The target was a carrier domain-containing protein from Alphaproteobacteria: MRSYAKQIRWSLMVEISDIRDVLKSLESLKGVVDTLSDDDDLFEKGLDSFGSVQLMLALEERFDIEFPDSALGRRSFSTIRIIRDTVAGLRQQEAA

The starting binder was a nanobody, numbered here sequentially along its chain: EVQLVESGGGVVQPGGSLRLSCAASGFSFVRYFMYWYRQAAGIERELIASILVLGFINYVDSVKGRFTISRDNSENTMYLQMNSLRAEDTGLYYCAAINYRNFFKPGAKPDYWGQGTLVTVSS

The two are predicted to dock like this:
Amino acid sequence: MRSYAKQIRWSLMVEISDIRDVLKSLESLKGVVDTLSDDDDLFEKGLDSFGSVQLMLALEERFDIEFPDSALGRRSFSTIRIIRDTVAGLRQQEAA
Amino acid sequence: EVQLVESGGGVVQPGGSLRLSCAASGFSFVRYFMYWYRQAAGIERELIASILVLGFINYVDSVKGRFTISRDNSENTMYLQMNSLRAEDTGLYYCAAINYRNFFKPGAKPDYWGQGTLVTVSS
Repeated sequence: MRSYAKQIRWSLMVEISDIRDVLKSLESLKGVVDTLSDDDDLFEKGLDSFGSVQLMLALEERFDIEFPDSALGRRSFSTIRIIRDTVAGLRQQEAA
Repeated sequence: EVQLVESGGGVVQPGGSLRLSCAASGFSFVRYFMYWYRQAAGIERELIASILVLGFINYVDSVKGRFTISRDNSENTMYLQMNSLRAEDTGLYYCAAINYRNFFKPGAKPDYWGQGTLVTVSS
């Protein structure tokens, strides 16, 4: 009956491809995601105001997280890699 | 208790300037899109400027280049710097707020409104 540790470890895995999948669901970026590097600045590549809100909501839904106030800045959403690291860190904090 | 309190309205001549403030309390300010609306007599309230979560800013064409919206998340305050004021800018100015999680909900409208501050531009 004690499988919480295994469930938490599986739920904490966040891969770059998971982030790319979320980005592909956004109208503002879906046509360009396959050409992005993990470190491209998403705002320079077309992430606009509505796309940013959609991204935040999609990440919160997909990963069952809630961004804290300290994460609500442009840097947290600036690249695929930073998004992955931010989300992974939040899932670890919520699991703790 | 949630409050949005506008200040800084007044009487000014055409070409003059005013700076409006909207002080917020009772909610996590950084999570909210913040708006300035204005309402002239006999006209529906109109959105004139917005500053969103992550700092995106939009203006209607009639105020672009003359008005500047900003926010200070550490002071829970939004501002509207109004320059080159015209008689047509006369009206009651409201701040409004919507949580980013509510923005795309059907029928979304601001969660909170201030009481308004009066701006009169007259020669």

The site was largely helical. Target F50, V53, M56, L57 and L72 formed a hydrophobic surface, with F43 and S49 to one side and the acidic E60, E66 and D69 along its edge. All structures and binding effects here were predicted rather than measured, and may be mistaken. Each design was compared with the parent sequence, meaning the best one so far.

The first design was R31Y+R101G+F104Y. Binder R31, in CDR1, had formed a salt bridge with target D69, while in CDR3, R101 had paired with target E60 and F104 had covered target F50, V53, Q54 and L57. Computed binding went down sharply. The complex could not be modelled reliably, so the loss of charge pairing was only a possible cause.

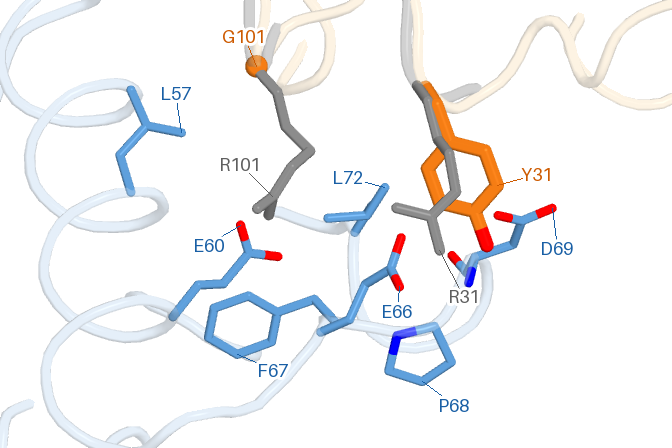
R31Y and R101G overlaid on the parent's pose near target E60 and D69, with old side chains gray, new ones orange and target residues blue. Throughout, dashed lines are the polar contacts of just the one model drawn; the discussion ignores those that don't recur across predictions.

V30L enlarged a CDR1 valine that rested against target D69 and L72. It was predicted to impair binding. Leucine kept only the D69 contact, and binder S28 lost its hydrogen bond to that residue, suggesting that the new shape shifted the loop.

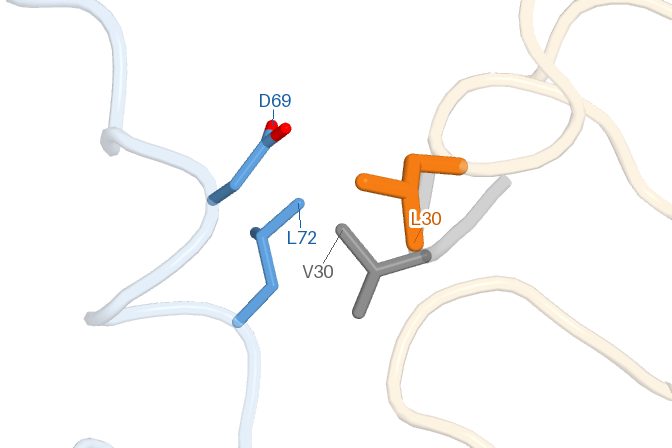
V30L beside target D69 and L72.

R31L+F33N+F103V replaced the arginine paired with target D69 and the rings touching target V53 and F50. The combination was predicted to weaken binding greatly. No dependable pose emerged, though giving up charge and hydrophobic surface together was a plausible explanation.

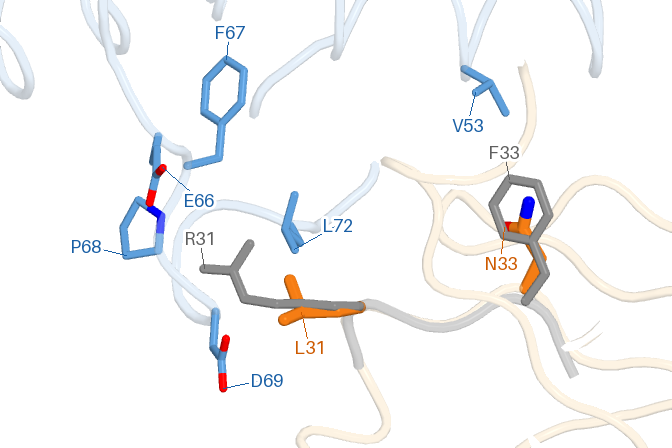
R31L and F33N near target V53, D69 and L72.

In V30I+L52A+N58E, the valine had contacted target D69 and L72, while in CDR2, L52 had grazed target S49 and N58 had no stable partner. Computed binding went up, and this became the parent sequence. Isoleucine, branched near the backbone like valine, kept its contacts. Binder Y100 gained target L72 and binder F103 gained target V53, although CDR2 lost some packing. No single replacement could be credited.

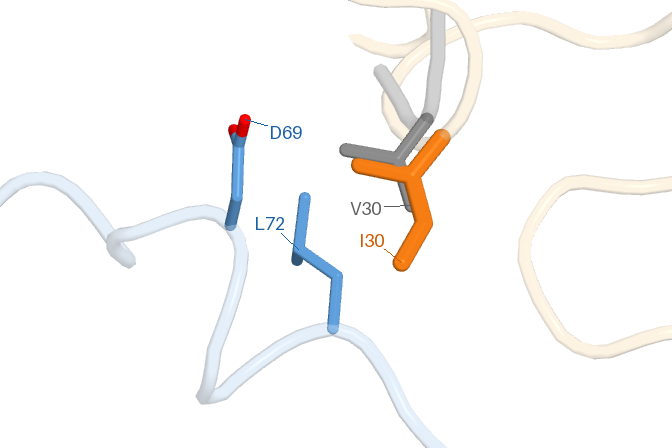
V30I beside target D69 and L72.

I98L changed a CDR3 residue with no lasting target contact. It was predicted to improve binding and was carried forward. Leucine made no steady contact either, so the interface offered no explanation.

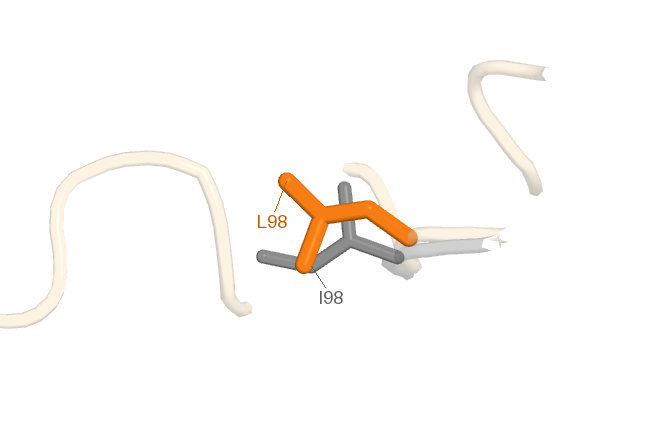
I98L, with no target residue close enough to show.

Next came S28Y+R101K+F104M. Binder S28 had hydrogen-bonded to target D69, the arginine had paired with target E60, and the phenylalanine had covered the helix from target F50 to L57. The design was predicted to diminish binding severely. Lysine formed salt bridges and methionine kept the ring's partners, but tyrosine only brushed D69, and binder Y100 lost packing against target E60 and L72. Those losses may have outweighed what was retained.

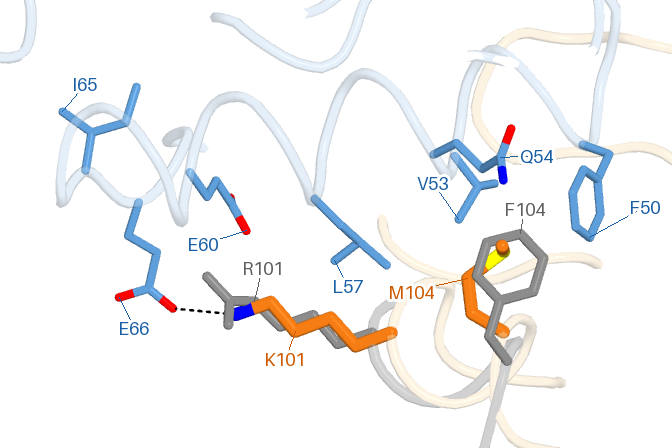
F104M and R101K near target F50, L57, E60 and E66.

R31K+F56H altered the arginine that held target D69 and the F67 backbone, and a CDR2 ring lying against target F43, D48 and S49. Computed binding fell. Lysine kept the salt bridge without the backbone hydrogen bond, and histidine packed only on S49. Either loss could have mattered.

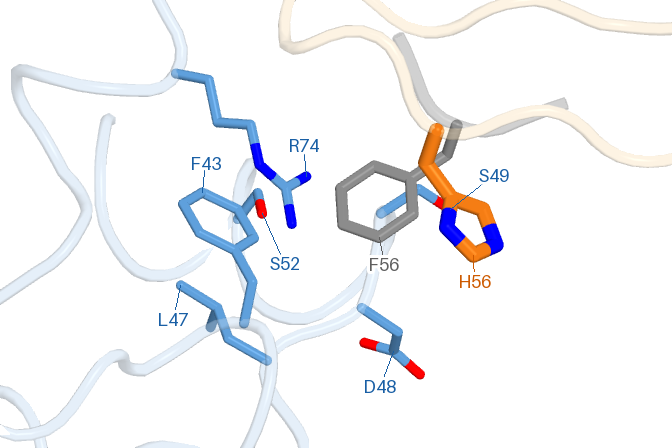
F56H near target F43, D48 and S49.

S28T+F56H combined the same ring replacement with a change to the serine bonded to target D69. It was predicted to weaken binding. This time histidine kept the ring's contacts and hydrogen-bonded to the target L47 backbone, but threonine scarcely reached D69 and binder Y100 lost some packing. The missing serine bond or the more polar ring may have been responsible.

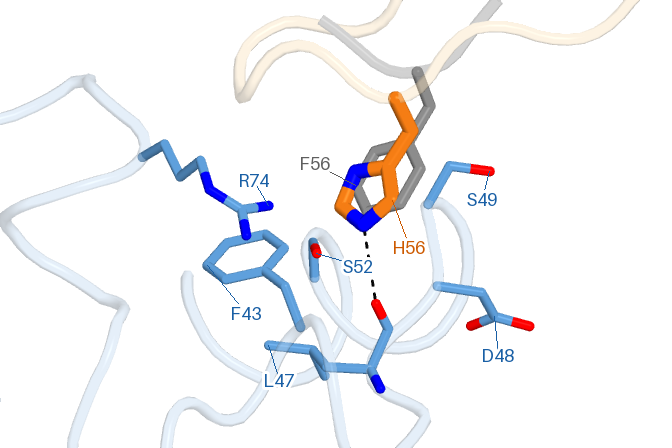
F56H near target F43, L47 and S49.

I30V+F33G restored valine beside target D69 and L72 and removed the ring touching target V53. Computed binding stayed about level, and the parent sequence was kept. Valine held the same partners, while glycine had none. Binder R31 and F56 gained packing, perhaps compensating for a ring that seemed dispensable.

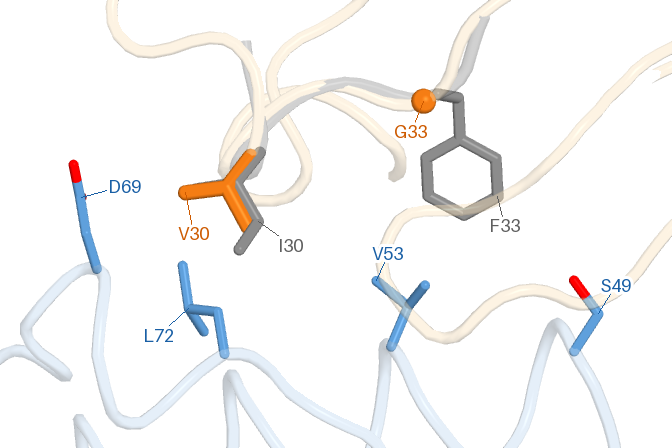
I30V and F33G near target V53, D69 and L72.

F33L+P110L replaced that same ring on target V53, along with a CDR3 proline that had no steady target contact. The pair was predicted to boost binding and entered the parent sequence. L33 still touched target V53, and L110 stayed out of contact. Binder R31, V53 and L54 gained packing on target D69, M56 and S52, respectively. The loops may have settled more closely, through either replacement.

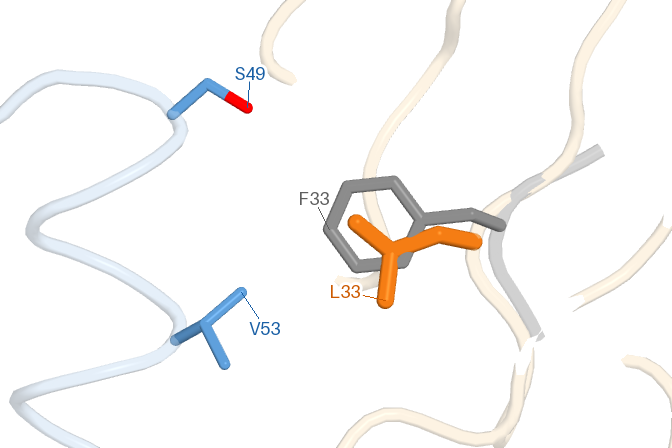
F33L beside target S49 and V53.

V53L lengthened the binder's CDR2 valine, which sat against target M56 and L72. Computed binding went down. Leucine retained only M56, and although binder L54 gained a backbone hydrogen bond to target R74, binder R31, L33 and L54 each lost packing. The larger side chain probably fitted this space less well.

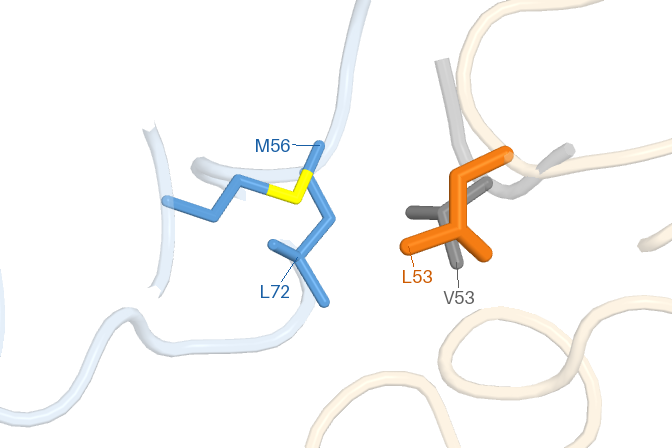
V53L beside target M56 and L72.

In S28D+R101D+F103V, the serine had bonded to target D69, the arginine had paired with target E60 and E66, and the ring had touched target F50 and V53. These replacements were predicted to impair binding. The new aspartates lay near D69 and E60, and valine no longer reached F50. Repulsion between like charges likely contributed.

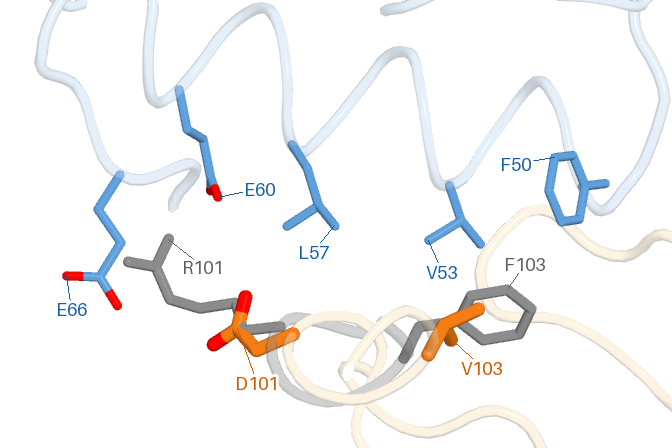
R101D and F103V near target F50, V53, E60 and E66.

S28M+F56W enlarged both the serine bonded to target D69 and the ring nestled among target F43, L47, D48, S49 and S52. Computed binding dropped steeply. Methionine only skimmed D69, tryptophan lost S52, and packing thinned elsewhere. The lost hydrogen bond and the extra bulk were both plausible causes.

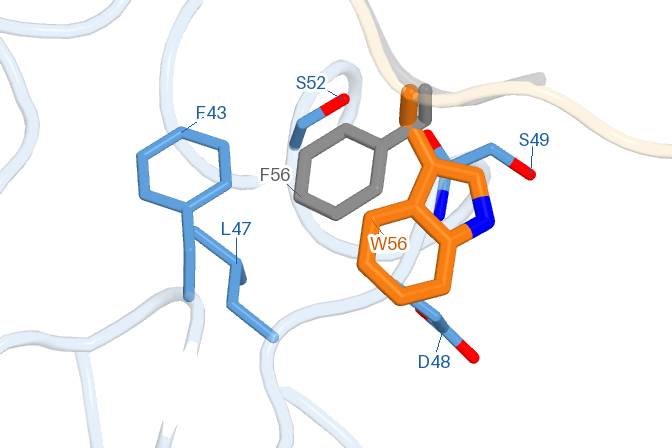
F56W among target F43, L47, D48, S49 and S52.

R31S+F56G shrank the arginine contacting target F67, D69 and L72 and removed the ring beside target F43. The design was predicted to diminish binding. Serine barely met L72, and glycine offered just a backbone hydrogen bond to target S49, apparently too little to replace a salt bridge and aromatic packing.

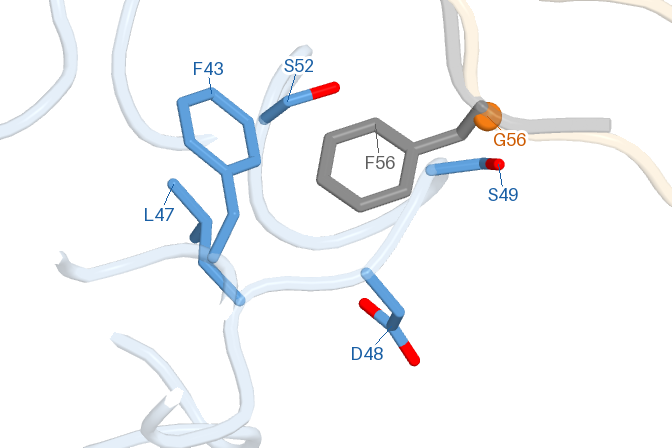
F56G near target F43, D48 and S49.

R31M+L54A+F56L changed that same arginine and ring, plus a CDR2 leucine seated among target F43, S52, M56, G73 and F77. A large fall in computed binding followed. Methionine made only glancing contacts, alanine reached only F43, and the new leucine missed target L47 and S52. Together they probably left the hydrophobic surface underfilled and target D69 without its charged partner.

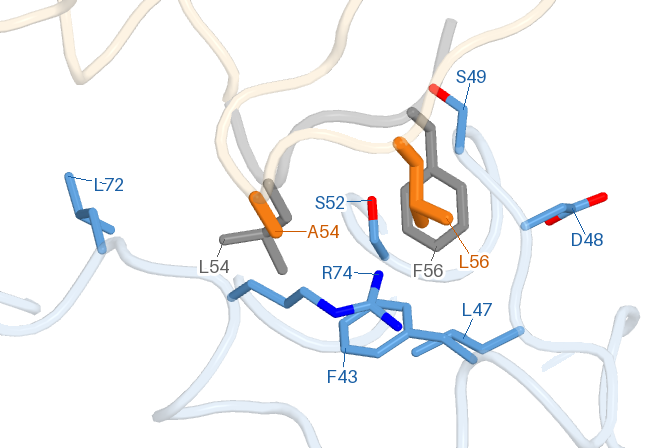
F56L and L54A near target F43, L47, S49 and S52.

R31F+L54N+F104Y involved every CDR, replacing the arginine on target D69, the leucine on target M56 and F77, and the ring on target F50 and L57. It was predicted to impair binding greatly, and the binder could not be placed with confidence. Putting polar asparagine in a greasy site might have added to the cost of losing the charge.

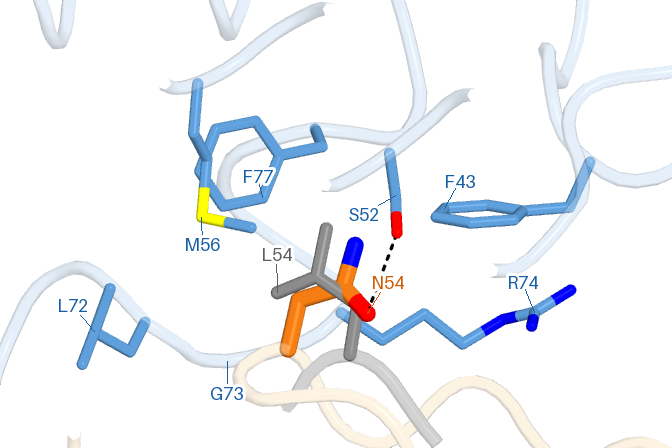
L54N near target F43, M56 and F77.

R31T+F56D+Y100L replaced the partners of target D69 and F43, along with a CDR3 tyrosine that lay across target M56, L57 and L72 and hydrogen-bonded to E60. Computed binding went far down. With no trustworthy pose the cause remained uncertain, although aspartate seemed poorly suited to a spot beside target F43 and D48.

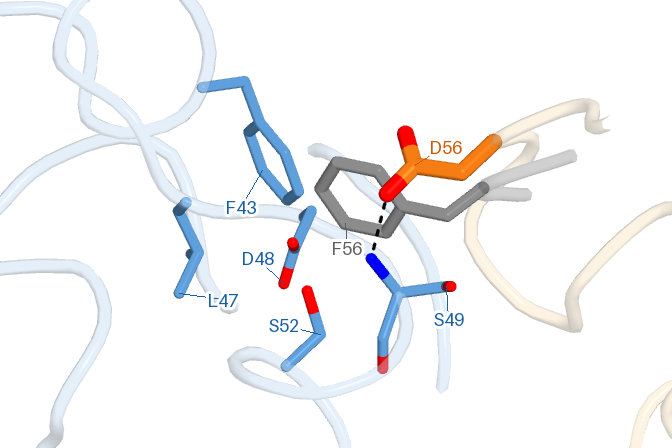
F56D near target F43, D48 and S49.

A52W+F104T enlarged a CDR2 alanine that hardly reached target S49 and S52, and shrank the ring covering target F50, V53, Q54 and L57. Predicted binding was essentially unchanged, so the parent sequence stayed. Threonine lost steady contact, but tryptophan spread over target S49, F50 and V53. One loop appeared to take over packing that another had surrendered.

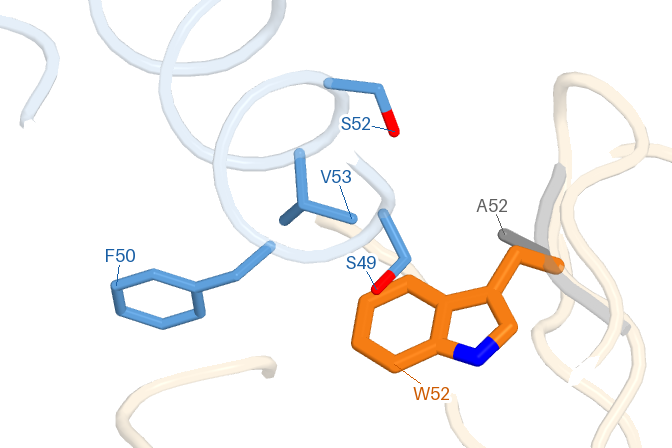
A52W beside target S49, F50, S52 and V53.

Y100L, on its own, replaced the tyrosine spanning target M56, L57, E60 and L72. It was predicted to weaken binding severely. Leucine touched only L57, and CDR1 and CDR2 lost packing as well. Tyrosine likely suited this boundary because its ring covered hydrophobic surface while its hydroxyl could reach the acid.

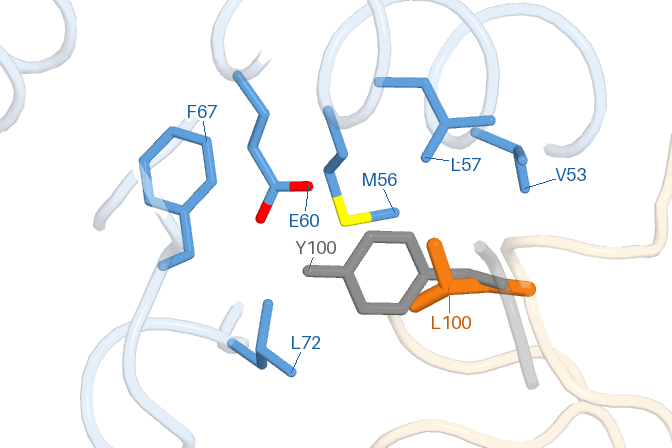
Y100L among target M56, L57, E60 and L72.

The best design overall carried V30I+F33L+L52A+N58E+I98L+P110L. Its interface was modelled with confidence, and its computed binding was far above that of the starting nanobody.

Its sequence was: EVQLVESGGGVVQPGGSLRLSCAASGFSFIRYLMYWYRQAAGIERELIASIAVLGFIEYVDSVKGRFTISRDNSENTMYLQMNSLRAEDTGLYYCAALNYRNFFKPGAKLDYWGQGTLVTVSS

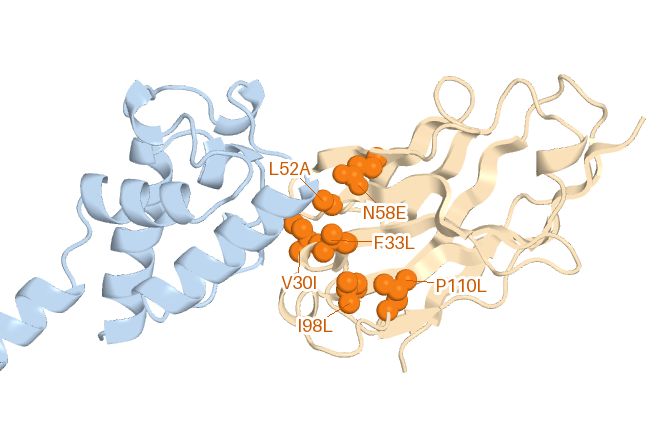
The final complex, with the target pale blue, the binder pale orange and side chains that differ from the start as orange spheres.

The predictions favored a binder that covered the hydrophobic surface and met the acidic edge with hydrogen bond donors and positive charge. The clearest single case was tyrosine at binder position 100, which both packed and hydrogen-bonded. Evidence from combined replacements supported a small serine at 28 and arginine at 31 for target D69, and a positive side chain at 101 for target E60 and E66. It also supported leucine at 54 and phenylalanine at 56 around target F43, and aromatic cover for target F50 and V53 from binder F103 and F104, with tryptophan at 52 a possible stand-in for the latter.

Shape mattered too, with isoleucine or valine preferred at binder position 30 and valine at 53, while 33 needed no ring. The changes to avoid were leucine at 30, 53 or 100 and, less certainly because they came in combinations, acids facing the acidic edge, larger residues at 28, and the loss of binder R31, L54 or F56.